# Antibody swaps against a putative transcriptional regulator from Actinomycetes

Target sequence: MPHRFPGSPEQPLYEIKANLFKALAHPARIRVLEILSANARATAVGEILADTELEPTLLSQHLAVLKRHRVVTAQRVGNAVYYELAHPMISELLVIARTFLADVLGAQRDQWEALERLPPLGRGE

Starting antibody Fv, numbered sequentially along each chain: VH: QVQLQQSGAELMKPGASVKISCKSTGYTFTNYWIEWIKQRPGHGLEWIGEIKLKTGYTNYNEKFKGKATFTADTSSNTAYMQLSSLTFEDSAVYYCARRSVIVPGVILHYWGQGTSVTVSS VL: DIVMTQSPSSLSASLGGRVTITCKASQDVNSYLGWYQHRPGKGPRLLIHYASRLVPGIPSRFSGGGSGRDYSFNISNLEPEDIATYYCLQGRFSATFGGGTKLEIK

Predicted complex (target, then binder):
Amino acid sequence: MPHRFPGSPEQPLYEIKANLFKALAHPARIRVLEILSANARATAVGEILADTELEPTLLSQHLAVLKRHRVVTAQRVGNAVYYELAHPMISELLVIARTFLADVLGAQRDQWEALERLPPLGRGE
Amino acid sequence: QVQLQQSGAELMKPGASVKISCKSTGYTFTNYWIEWIKQRPGHGLEWIGEIKLKTGYTNYNEKFKGKATFTADTSSNTAYMQLSSLTFEDSAVYYCARRSVIVPGVILHYWGQGTSVTVSS
Amino acid sequence: DIVMTQSPSSLSASLGGRVTITCKASQDVNSYLGWYQHRPGKGPRLLIHYASRLVPGIPSRFSGGGSGRDYSFNISNLEPEDIATYYCLQGRFSATFGGGTKLEIK
């Protein structure tokens, strides 16, 4: 019998995990998460727009997906809306993915050097 | 070693503008933000705002919108703050500081030496 | 905008003594808070980050704690070099200094 996540009365844990990975499964959403991780604080939508260079409507759609799946949280403070990683372990998940890709792609030197150019990820500690 | 070197003291008249520089050495400039802080004599510290050096994105304390303008020149690793329409209340020591990227929040381990601005008639 | 209410605004204490300074945020700042020392004639110095983590090289007689909206900073075994003004800085959203606490040693 699969374990149930607290506060999720009808879904097995493997379905909850699958929905989490669906929320991450887009390049724009990965870029947003990397920005939030590197900033290591709440980040205004205007900064995310500047960094991603996405259309505002498109960014809004991606942020809504991340928020719906509880990967990020949003809060209005003053005249700005701020986004954060919902938990510092999201940053660690991105680091694990990078480490995995480095190991898998390590035999291809050019790909390894491309991975070395990825922006630094913030630390949640 | 990380250093932030600010421009020298300024003696200004009311209504003028002044531009303070903050030159960085010892680190990759564009990986960071520069924070700007005001310290009036006998008063506490005030956060003026910040600039993200990679993109030029700026975030201002509402109190300083219209007063302070941040720019940066990535070719010279120098951040700038311009103060416009100077008044006697703008007389202060102004600091630049580099925001940490390895700890959460706005954490300021490395500071410039401060730039004194005096506004008098 | 987040308001940081720092208390007390000034303190007088004896050498070897202990003091406590508090900062209360107008909303949750998630421990995104540092404590700073500003001695006369010197620039500000970071003492504590993430509410409770001591910066390398800072004496362990400095400590911090708290969470959410309520944060505290403690100096034990006061020394003459501790004469300074102390500030908290929240950095969860924008950033806001507390009003400062001027410490004198009698």

All structures and outcomes here come from computer predictions of the binding interface, not from measurements.

## Step 1: heavy Glu50Gln, Val103Tyr, Val106Trp; light Arg92His

Together these swaps have a strongly negative predicted effect, and the starting antibody remains the working design. Originally, heavy Glu50 (CDR-H2) forms a salt bridge with target Arg41, and light Arg92 (CDR-L3) forms one with target Glu84. In CDR-H3, Val106 rests on target Arg41 and Val103 grazes target Ala40. The variant has no reliable placement; lost charge pairing and added bulk are both plausible causes.

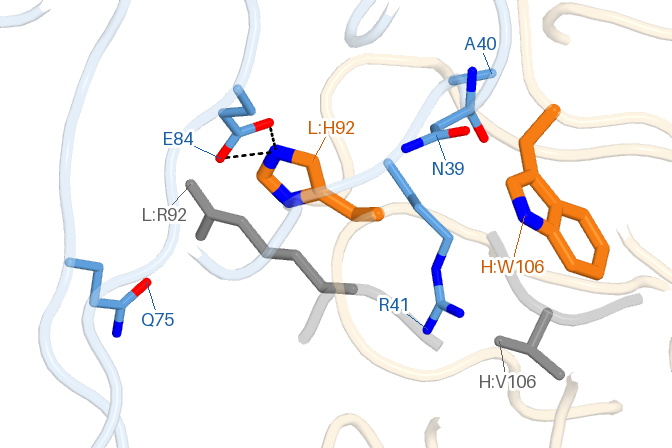
Light Arg92His and heavy Val106Trp near target Ala40, Arg41 and Glu84, with old side chains gray, new ones orange and target residues blue. Here and below, any dashes link polar atoms that lie close in one sampled model; some don't hold up in repeat predictions, and the text doesn't count them.

## Step 2: light Tyr32Arg

This CDR-L1 swap is predicted to be harmful and is dropped. Light Tyr32 lies against target Arg41, an arrangement that suits an aromatic ring. Arginine removes the ring and brings positive charges together, which may explain why the variant finds no dependable pose.

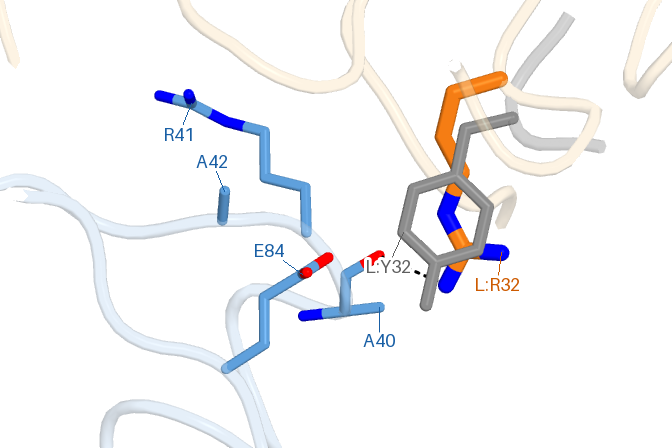
Light Tyr32Arg beside target Ala40, Arg41 and Ala42.

## Step 3: heavy Val103Asp; light Asn30Lys, Gly91Leu, Ser94Gly

The combination outperforms the starting antibody in silico and becomes the working design. In light CDR-L1, Lys30 forms a salt bridge with target Glu84, where asparagine had no steady partner. Light positions 91 and 94 in CDR-L3 still hydrogen-bond to target Arg41 through their backbones, while heavy Asp103 makes no lasting contact.

Elsewhere, heavy Trp33 moves its packing from target Asn39 to Glu47, and light Ile2 gains contact with target Val77. Heavy Lys52 loses its hydrogen bond to target Asn39 and its packing on Glu47. The new salt bridge may contribute, but no swap is isolated.

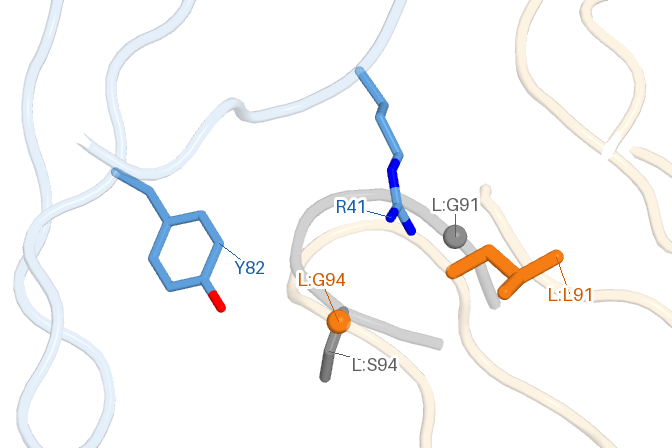
Light Ser94Gly and Gly91Leu with target Arg41 and Tyr82.

## Step 4: heavy Asn59Tyr

This CDR-H2 swap is predicted to be neutral and is not kept. Heavy Asn59 only brushes target Tyr82, whereas the longer tyrosine hydrogen-bonds to it. However, light Gln27 loses its hydrogen bond to target Gln75, and light Lys30 loses its salt bridge, so gains and losses may cancel.

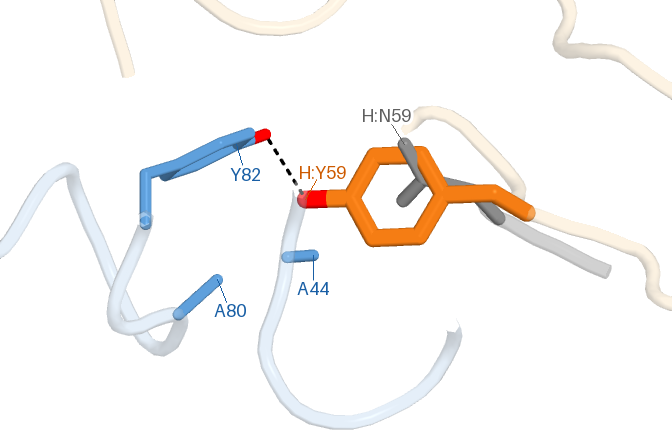
Heavy Asn59Tyr near target Ala44, Ala80 and Tyr82.

## Step 5: heavy Tyr57Ser; light Arg92His

The pair underperforms badly in silico and is discarded. Heavy Tyr57 (CDR-H2) covers target Gly46, Glu47 and Ala50, a helical surface too broad for serine to span. Light His92, usually uncharged, is a poor substitute for arginine opposite target Glu84. Either loss could explain why the complex is no longer modelled reliably.

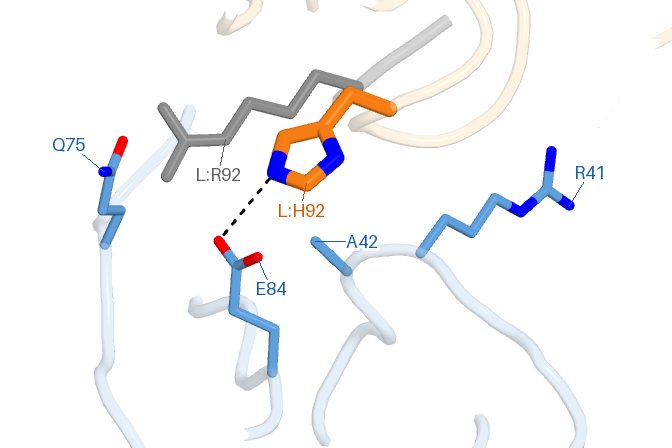
Light Arg92His near target Ala42, Gln75 and Glu84.

## Step 6: heavy Thr55Tyr

The predicted effect of this lone CDR-H2 swap is strongly negative, so threonine stays. Heavy Thr55 sits against target Asp51. No credible pose emerges with tyrosine, suggesting that a large ring does not fit beside this helix.

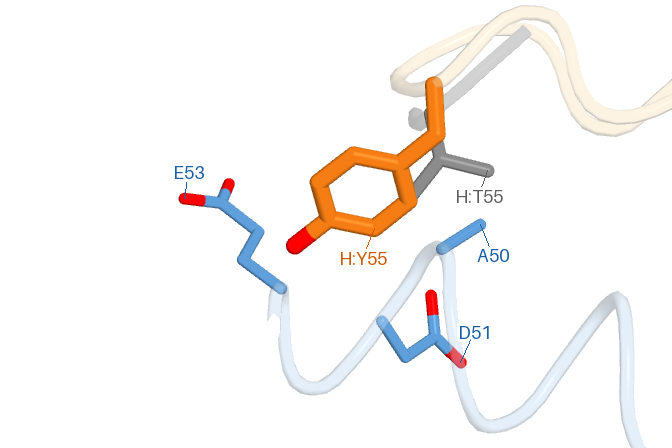
Heavy Thr55Tyr beside target Ala50, Asp51 and Glu53.

## Step 7: heavy Arg99Gln, Asp103Thr; light Tyr32Glu, Arg92Asp

These swaps are predicted to be very harmful and are rejected. Heavy Arg99 (CDR-H3) and light Tyr32 both lean on target Arg41 in the working design, while heavy Asp103 has no stable partner. The variant's placement is uncertain. Losing the tyrosine ring may hurt, as may setting a negative light Asp92 opposite target Glu84.

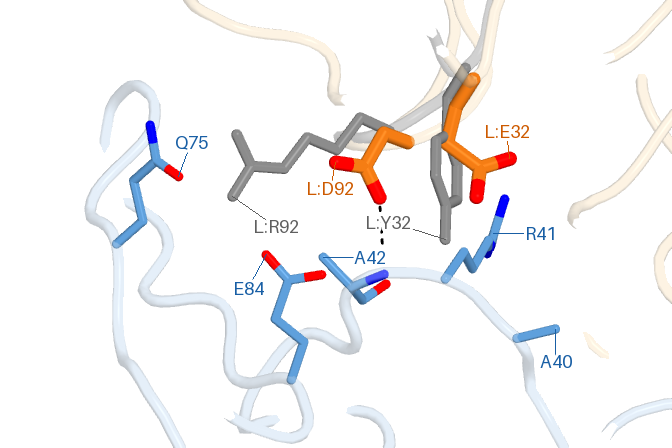
Light Arg92Asp and Tyr32Glu near target Arg41 and Glu84.

## Step 8: heavy Glu50Asp, Ile102Leu, Gly105Glu; light Tyr32Phe

This set underperforms in silico, leaving the working design unchanged. Heavy Asp50 keeps its charge but may be too short to reach target Arg41, and light Phe32 keeps the ring but lacks the hydroxyl. In CDR-H3, Ile102 has no steady contact and Gly105 skims target Ala40. Without a trustworthy pose for the variant, the cause remains open.

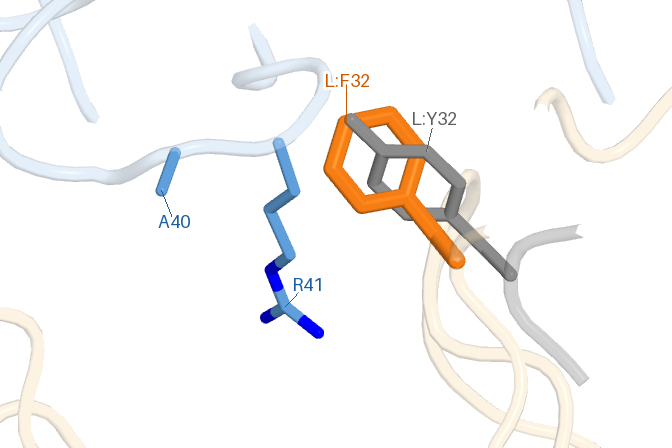
Light Tyr32Phe beside target Ala40 and Arg41.

## Step 9: heavy Gly105Asp

The swap is predicted to be harmless but brings no advantage, so it is not carried forward. Like glycine, heavy Asp105 makes only glancing contact with target Ala40. Heavy Val106 and light Tyr32 gain packing on that alanine, apparently to little effect.

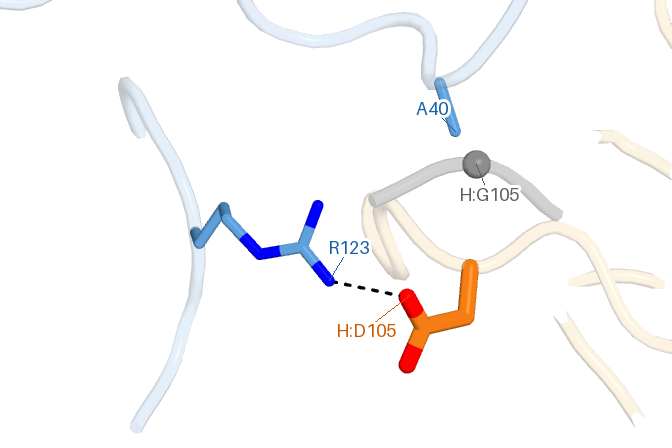
Heavy Gly105Asp with target Ala40 and Arg123.

## Step 10: heavy Tyr57Glu; light Lys30Arg, Tyr32Leu, Phe93Leu

A large negative predicted effect rules out this group. It removes the rings of heavy Tyr57, light Tyr32 and light Phe93 (CDR-L3), the last of which nestles among target Ala42, Gln75, Val77 and Tyr82. Heavy Glu57 may also repel target Glu47, while light Arg30 preserves the charge facing target Glu84. No reliable complex is obtained, possibly because so much aromatic packing disappears.

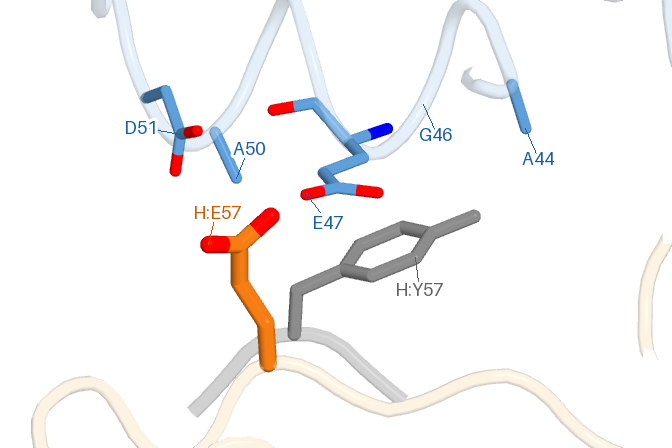
Heavy Tyr57Glu, laid onto the earlier design's pose, near target Gly46, Glu47 and Ala50.

## Step 11: heavy Tyr32Ile, Tyr57His, Arg99Ser, Ile102Trp

The variant underperforms by a wide margin in silico and is set aside. Heavy Tyr32 (CDR-H1) packs against and hydrogen-bonds to the target's terminal Glu125; the isoleucine side chain cannot form that bond. His57 offers the target helix a smaller ring, Ser99 has less reach toward target Arg41, and Trp102 adds bulk where there was no steady contact. The pose is unresolved, and these effects cannot be separated.

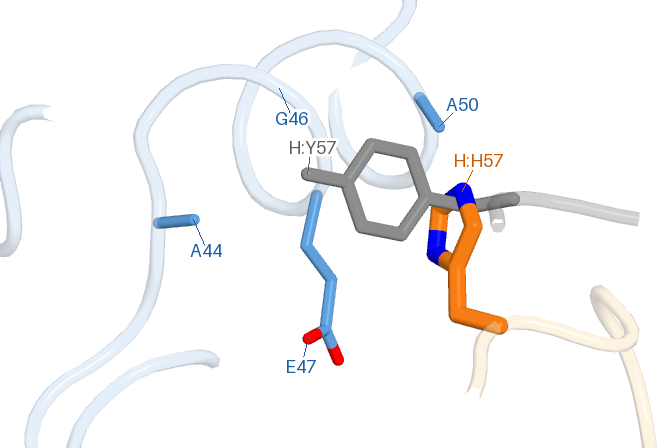
Heavy Tyr57His near target Gly46, Glu47 and Ala50.

## Step 12: heavy Tyr32Arg, Ser100Pro; light Phe93Tyr, Gly94Arg

These swaps are predicted to be severely harmful, and none is retained. Heavy Tyr32 contacts target Glu125, which Ser100 grazes; proline there may constrain CDR-H3. Light Tyr93 adds a hydroxyl at a closely packed position, and light Arg94 adds bulk and positive charge where the backbone meets target Arg41. Any of these could account for the lack of a convincing pose.

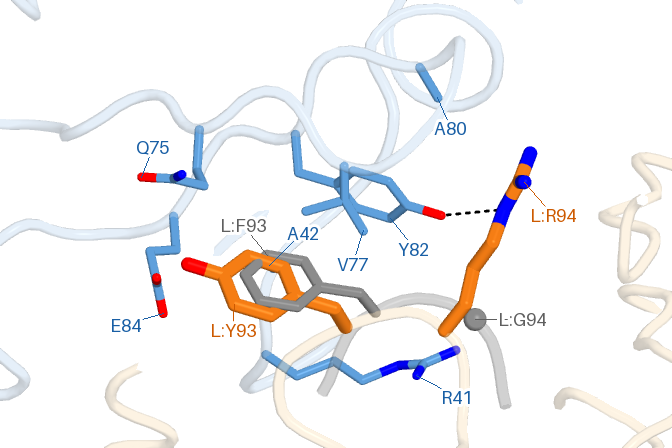
Light Phe93Tyr and Gly94Arg among target Arg41, Ala42, Gln75, Val77 and Tyr82.

## Step 13: heavy Ile102Val

Shortening this CDR-H3 side chain is predicted to be helpful, and the variant becomes the working design. Neither isoleucine nor valine touches the target consistently, so the contacts do not explain the gain.

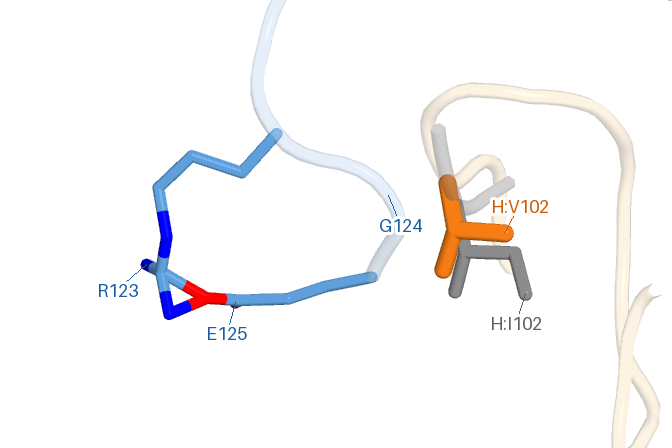
Heavy Ile102Val with target Arg123, Gly124 and Glu125.

## Step 14: heavy Val102Thr, Ile107Val, His109Asp

The predicted effect is positive, and all three CDR-H3 swaps carry forward. None of these positions has a steady target contact before or after. An indirect effect on loop shape or charge is possible, but the contacts offer no explanation.

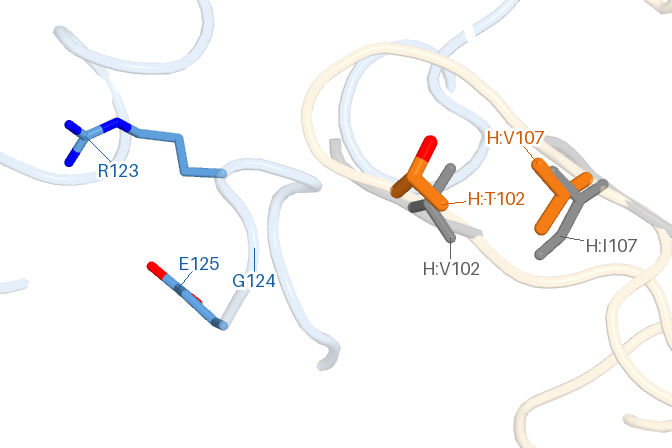
Heavy Val102Thr and Ile107Val with target Arg123, Gly124 and Glu125.

## Step 15: heavy Trp33His, Arg99Leu

This pair outperforms the working design in silico and replaces it. In CDR-H1, His33 keeps tryptophan's packing on target Glu47 and adds a hydrogen bond to it. Leu99 has little contact with target Arg41 but removes the positive charge that Arg99 held beside it. Heavy Thr55 now packs on target Ala50 and Asp51, although heavy Glu50 comes close to the like-charged target Glu47. The hydrogen bond, the relieved repulsion or both may drive the gain.

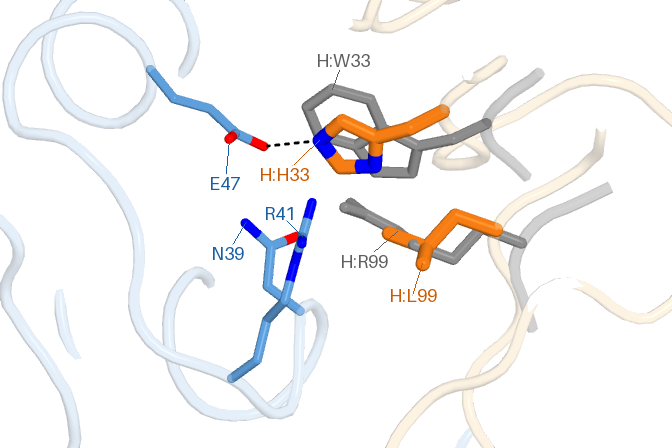
Heavy Trp33His and Arg99Leu near target Asn39, Arg41 and Glu47.

## Step 16: heavy Asn59Tyr

In this background the swap is predicted to be harmful, and asparagine stays. Heavy Tyr59 again hydrogen-bonds to target Tyr82, but the pose shifts. Heavy His33 loses its hydrogen bond to target Glu47, Lys52 its salt bridge with target Asp51, and Thr55 its packing on target Ala50. As in step 4, the new bond appears to come at the expense of others.

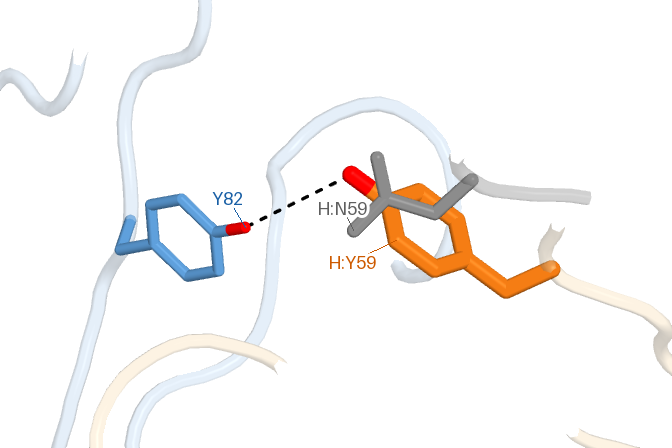
Heavy Asn59Tyr with target Tyr82.

## The resulting design

The best design, from step 15, combines the swaps of steps 3, 13, 14 and 15. It far outperforms the start in silico, and its interface is predicted with confidence.

Final sequence: VH: QVQLQQSGAELMKPGASVKISCKSTGYTFTNYHIEWIKQRPGHGLEWIGEIKLKTGYTNYNEKFKGKATFTADTSSNTAYMQLSSLTFEDSAVYYCARLSVTDPGVVLDYWGQGTSVTVSS VL: DIVMTQSPSSLSASLGGRVTITCKASQDVKSYLGWYQHRPGKGPRLLIHYASRLVPGIPSRFSGGGSGRDYSFNISNLEPEDIATYYCLQLRFGATFGGGTKLEIK

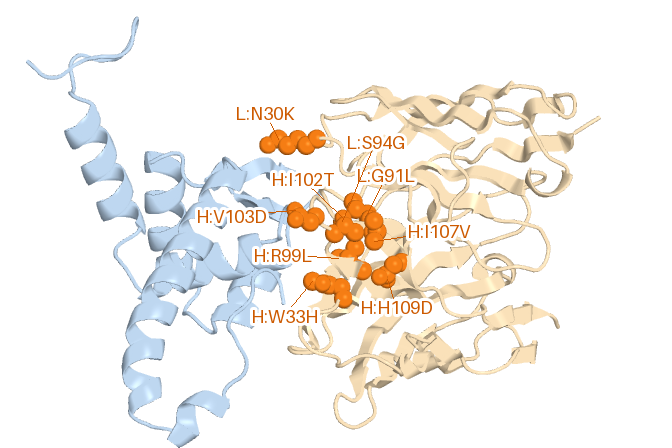
The final complex, with the target pale blue, the antibody pale orange and side chains that differ from the start shown as orange spheres.

## What this target wants from a binder

The predictions favor surrounding target Arg41 with an acid at heavy 50, packing from light Tyr32 and heavy Val106, and backbone hydrogen bonds from light 91 and 94. They favor positive side chains opposite the target's acids: heavy Lys52 at Glu47 and Asp51, and light Lys30 and Arg92 at Glu84. Heavy His33 adds a hydrogen bond to target Glu47.

Aromatic rings appear to suit heavy 57, over the target helix, and light 93, against the target strands, although both were changed only in combinations. Smaller side chains at heavy 102 fare well for reasons the contacts do not reveal.

The predictions disfavor a bulky ring at heavy 55, extra positive charge beside target Arg41, and new hydrogen bonds that displace established contacts.